Client: The target is a CheW-like domain-containing protein from Methanomicrobia.

Target sequence: MSGERTVTDAEETKPYVIFRLGDGEFGVDVMNIKEIAKITTITRVPHSADFIEGVTNHRGSLVTVINLRKRFGLEHKEIDADSRIIIAEFEDNPVGILVDAAEVLMISVTDIDATAKNVTAGIFKEYQMGVGKIESRQIILLDLKQVLAKEEG

Starting binder: NRRRREEIEFMNQYLRPLAVIATLIVSDAFRKVRSGVSDEERREIYEKLREFLEEYREIYRRFFEENEDEEISELTRRLYRKLRRLLALLRSR

Consultant: Every structure and binding effect we discuss is a computed prediction, not a measurement.

Client: What do R16F and I21L do in the first round?

Consultant: Predicted binding is greatly reduced. On binder helix 1, Arg16 hydrogen-bonds to the target's Asn93, and Ile21 nestles against its Val45, Ile52 and Thr64. The variant cannot be placed reliably, and neither edit can be singled out.

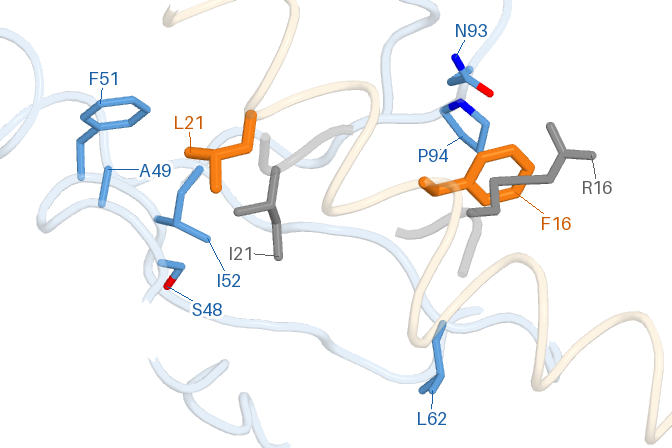
R16F and I21L, with old side chains gray, new ones orange, and target residues including Ile52 and Asn93 blue. Dashes in these pictures mark polar contacts in a single prediction; some don't hold up in repeat predictions, and the text doesn't count them.

Client: What about K82R, on helix 3?

Consultant: It ranks better than the start and becomes the current lead. Arginine keeps lysine's salt bridge to target Glu91, and binder Arg78 gains one too, so this acidic spot may suit a pair of arginines.

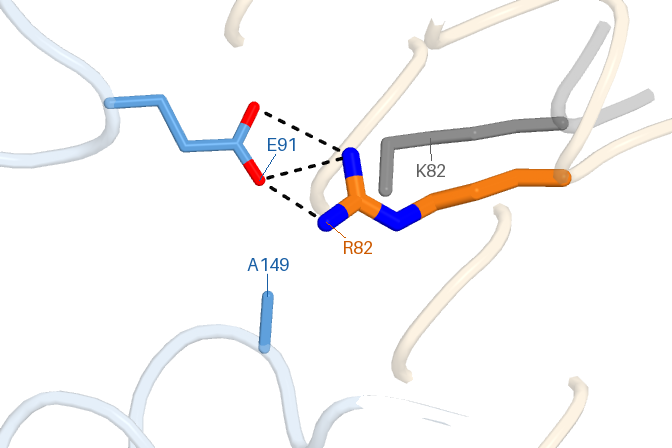
K82R beside target Glu91 and Ala149.

Client: And E54D, on helix 2?

Consultant: Predicted binding is essentially unchanged, so Glu54 stays. Neither acid makes lasting contact with the target, which probably explains why the shortening matters little.

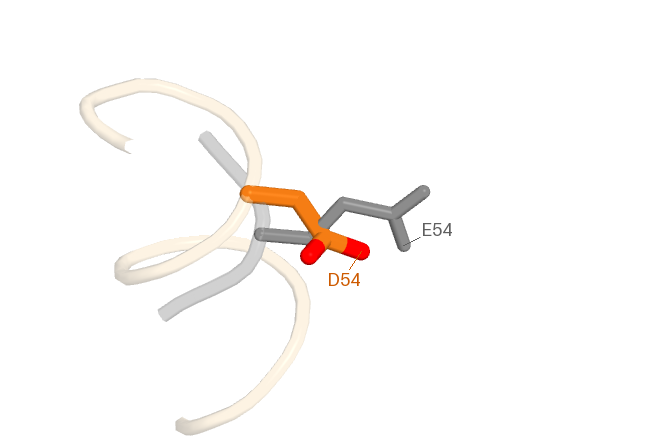
E54D, with no target residue near enough to draw.

Client: How do F52N and R82F fare?

Consultant: The modelled interaction gets weaker. On helix 2, Phe52 touches target Ser48, whereas asparagine touches target His47. Phenylalanine at 82 gives up the salt bridge to target Glu91. Losing either the ring or the charge could be responsible.

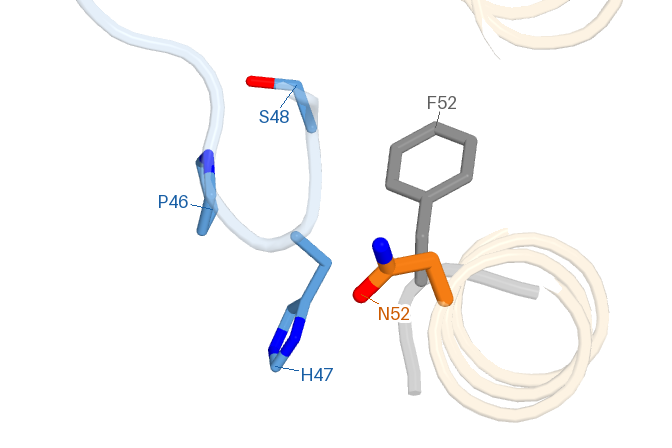
F52N near target Pro46, His47 and Ser48.

Client: Suppose T23M, S27N, S35R and R85E come together?

Consultant: That is a predicted gain, and all four enter the current lead. On helix 1, Met23 keeps threonine's contact with target Phe90 and also reaches its Glu91. Asn27, like serine, touches the target's Ala149, but adds its Lys150 and a hydrogen bond to its Leu148 backbone. Position 35 makes no stable contact either way here. On helix 3, Glu85 trades arginine's bond to the backbone of target Glu152 for a salt bridge with target Lys150. Longer reach and complementary charge may both help.

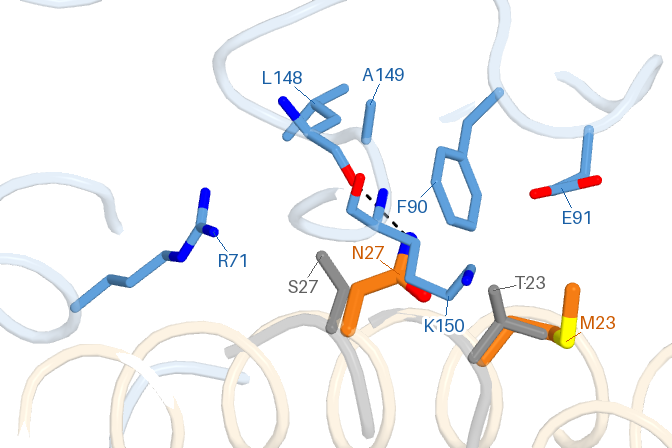
S27N and T23M among target Phe90, Glu91, Leu148 and Lys150.

Client: What happens with R16S, P17T, R34N and E55W?

Consultant: The ranking hardly moves, and none is kept. On helix 1, Ser16 loses the hydrogen bond to target Asn93, and Thr17 the one to target Thr64. Asn34 still bonds to the target's Glu151 backbone but lacks arginine's wider contact with that tail. On helix 2, Trp55 settles against target Pro46 and His47, perhaps offsetting those losses.

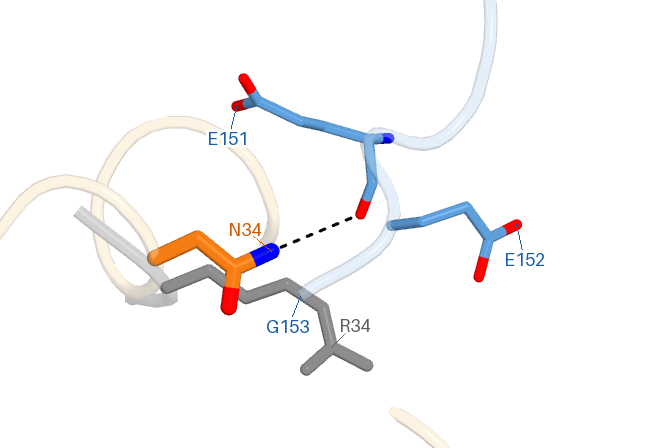
R34N alongside target Glu151, Glu152 and Gly153.

Client: And R16K alone?

Consultant: Predicted binding stays about level, and Arg16 remains. Lysine only grazes target Asn93, suggesting that arginine's hydrogen bond there contributes little.

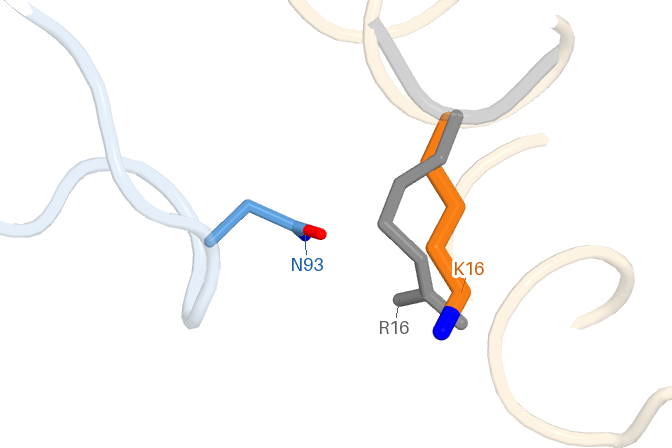
R16K next to target Asn93.

Client: What does L24A do?

Consultant: The binder is far less likely to bind, by the model. Leu24, midway along helix 1, rests on the target's hydrophobic Phe51, Ile52 and Phe90. With alanine no dependable binding arrangement emerges, presumably because a methyl group cannot fill that space.

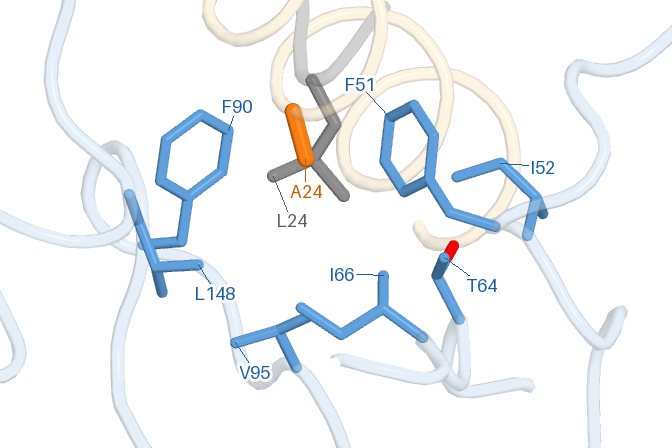
L24A laid onto the earlier design's pose, with target Phe51, Ile52 and Phe90.

Client: How about F30R and R31Q, further along helix 1?

Consultant: The pair ranks worse. Arg30 exchanges phenylalanine's contact with target Lys150 for a salt bridge to target Glu151. Gln31 removes a positive charge near the target's Arg71 and hydrogen-bonds to it and its Tyr127. That looks attractive, but binder Arg34 loses its hold on target Glu151, and the lost contacts may outweigh the new ones.

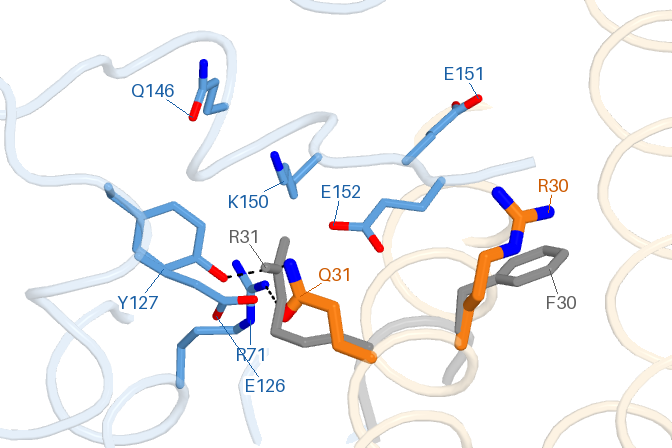
F30R and R31Q with target Arg71, Tyr127, Lys150 and Glu151.

Client: And R31L by itself?

Consultant: Predicted binding is reduced. Leucine removes the same like-charge pairing, but only brushes the target's Arg71 and Tyr127 and loses its Glu151. Binder Asn27 and Arg34 also shed contacts, so Arg31 may help seat the target's tail.

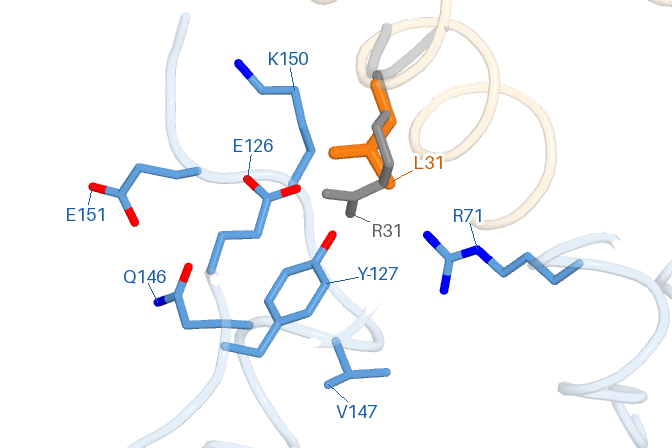
R31L near target Arg71, Tyr127 and Glu151.

Client: What comes of L24I, R31N, R34Y and E85L?

Consultant: A large predicted loss. Ile24, branched closer to the backbone, no longer reaches target Ile52. Asn31 shifts to target Glu152, Tyr34 lets go of the tail, and Leu85 cannot form the salt bridge to target Lys150. Any of these could contribute.

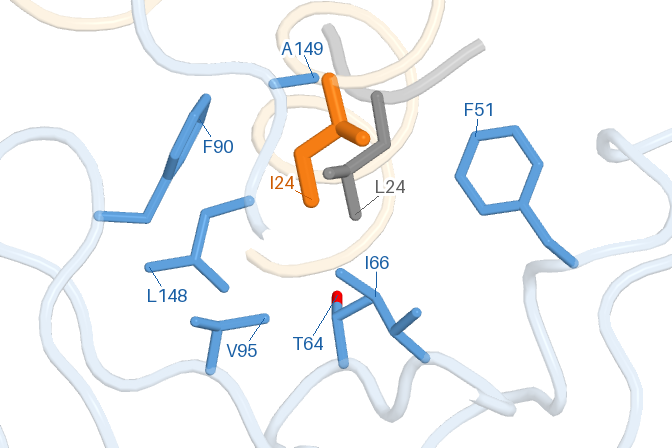
L24I facing target Phe51, Ile66 and Phe90.

Client: What about Q13R, P17D, R31K and L75I?

Consultant: The variant ranks far worse, and its position on the target is uncertain. In the current lead, Gln13 and helix 3's Leu75 scarcely meet the target, while Pro17 touches target Val55 and Arg31 target Glu151. Burying aspartate near that valine might be costly, but there are no reliable new contacts to confirm it.

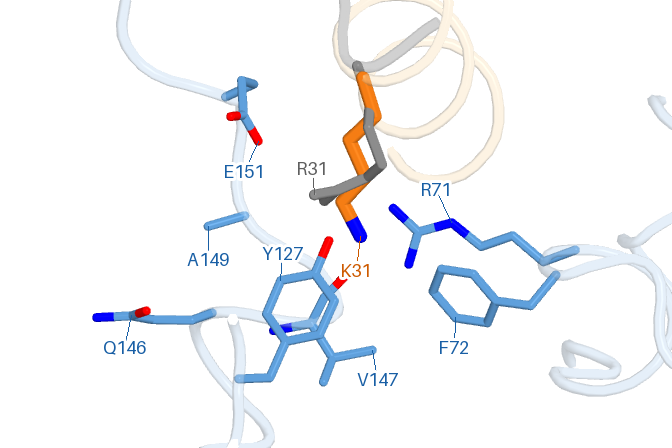
R31K laid onto the earlier design's pose, with target Arg71, Phe72 and Glu151.

Client: How does M23Q fare?

Consultant: The modelled interaction gets much weaker. Glutamine still meets the target's Phe90 but leaves its Glu91, and binder Arg78 loses bonds to the target's Glu91 backbone and Asp92. A polar amide probably suits the aromatic surface less than methionine does.

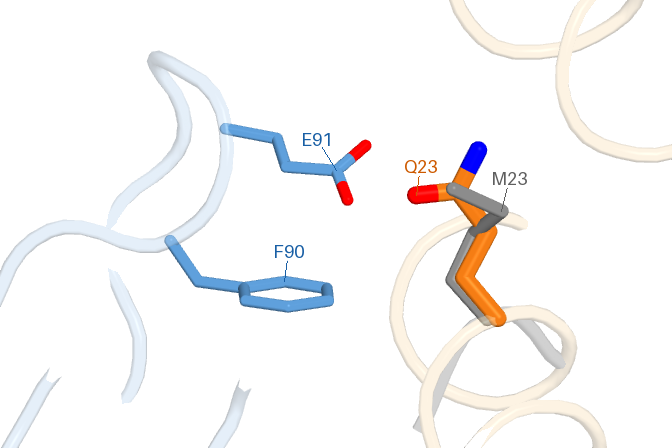
M23Q beside target Phe90 and Glu91.

Client: And a round with R16A, F30M, F52I and E55K?

Consultant: Predicted binding is sharply reduced. Ile52 loses phenylalanine's contacts with target His47 and Ser48, Met30 moves from target Lys150 to Glu151, and Ala16 drops the bond to target Asn93. Position 55 stays marginal. Since that bond seems dispensable, the two lost rings are plausible causes, though neither is isolated.

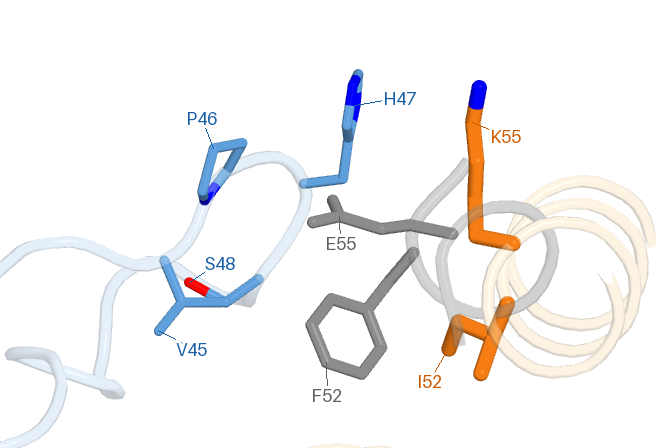
F52I and E55K by target Pro46, His47 and Ser48.

Client: What do V20Q and F52S give?

Consultant: A design much less likely to bind, by the model, with no trustworthy placement. Val20 on helix 1 lies against the target's Thr64, Phe90 and Asn93, and Phe52 against its His47 and Ser48. Both edits make hydrophobic side chains polar, which likely undermines the packing.

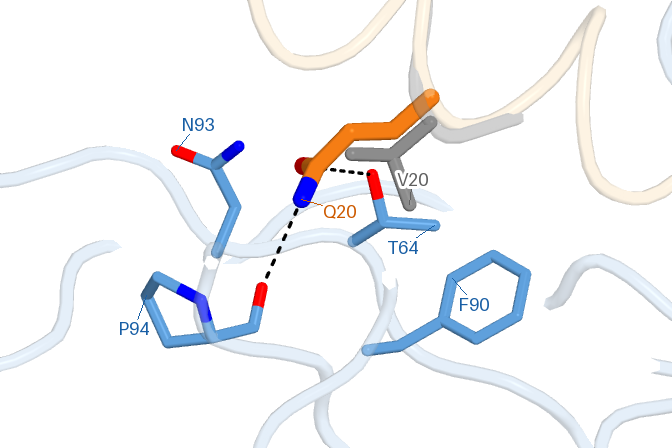
V20Q amid target Thr64, Phe90 and Asn93.

Client: How about I25N, D28A, F52W and E55Q?

Consultant: The predicted loss is large. On helix 1, Asn25 replaces isoleucine's nonpolar contact with target Ala49 by a hydrogen bond to its backbone, and Ala28 forfeits the salt bridge to target Arg71. Trp52 keeps the target's His47 but loses its Ser48, and Gln55 is disengaged. The salt bridge may matter, but its share is unknown.

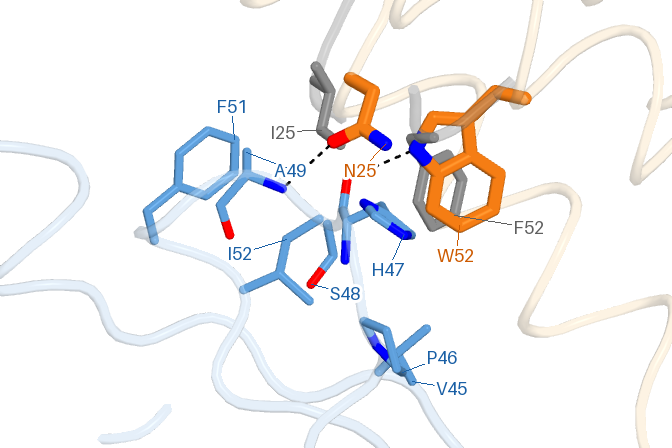
I25N and F52W with target His47, Ser48 and Ala49.

Client: What happens with P17Q and E65R?

Consultant: Predicted binding is improved, and both join the current lead. Pro17 offers contact with target Val55 and a backbone hydrogen bond to target Thr64. Gln17 lies across the target's Val55, Leu62 and Val63, bonding to the backbone of its Leu62 and Thr64 and to that threonine's side chain. Binder Phe10 and Gln13 also engage that leucine. An amide, both donor and acceptor, seems well suited to this strand. Binder position 65, in a loop, has no lasting contact before or after, so P17Q is the likelier cause, though untested alone.

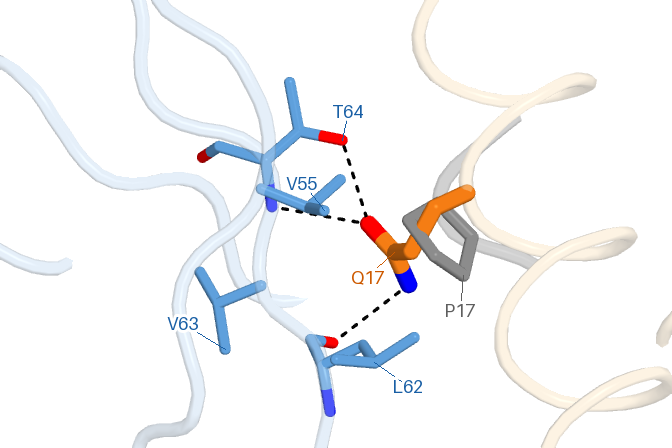
P17Q against target Val55, Leu62, Val63 and Thr64.

Client: And I25M with I59L?

Consultant: They rank about the same and are not kept. Met25 retains the target's Ala49 and adds its Ser48, to no evident benefit. Position 59, on helix 2, stays out of contact.

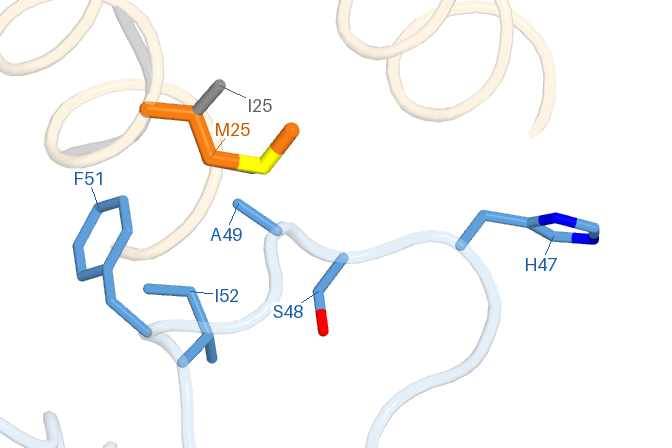
I25M near target Ser48 and Ala49.

Client: Which design is best overall?

Consultant: The one carrying P17Q, T23M, S27N, S35R, E65R, K82R and R85E. It ranks far better than the start, with a confidently predicted interface.

Its sequence: NRRRREEIEFMNQYLRQLAVIAMLIVNDAFRKVRRGVSDEERREIYEKLREFLEEYREIYRRFFRENEDEEISELTRRLYRRLRELLALLRSR

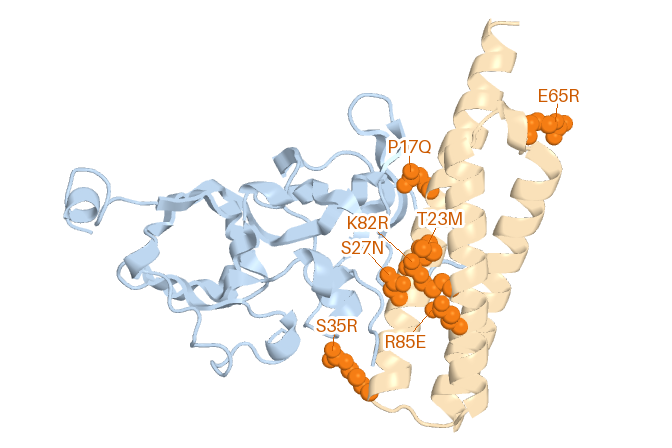
The final complex, with the target pale blue, the binder pale orange and side chains differing from the start as orange spheres.

Client: What does this target want from a binder?

Consultant: The predictions favor a hydrophobic face on helix 1, made of Val20, Ile21, Met23 and Leu24, over the target's Phe51, Ile52 and Phe90. Single edits support leucine at 24 and methionine at 23 most directly. Phe52 extends that face to the target's His47 loop.

Around it, they favor amides at 17 and 27 that reach target backbone, and complementary charges: Asp28 for target Arg71, Arg78 and Arg82 for target Glu91, and Glu85 for target Lys150. In the final model, Arg35 also pairs with target Glu126 and Glu151. Most of that support comes from grouped edits or contacts alone.

They argue against shrinking Leu24, making the hydrophobic face polar, or replacing Arg31 merely because a like charge sits nearby.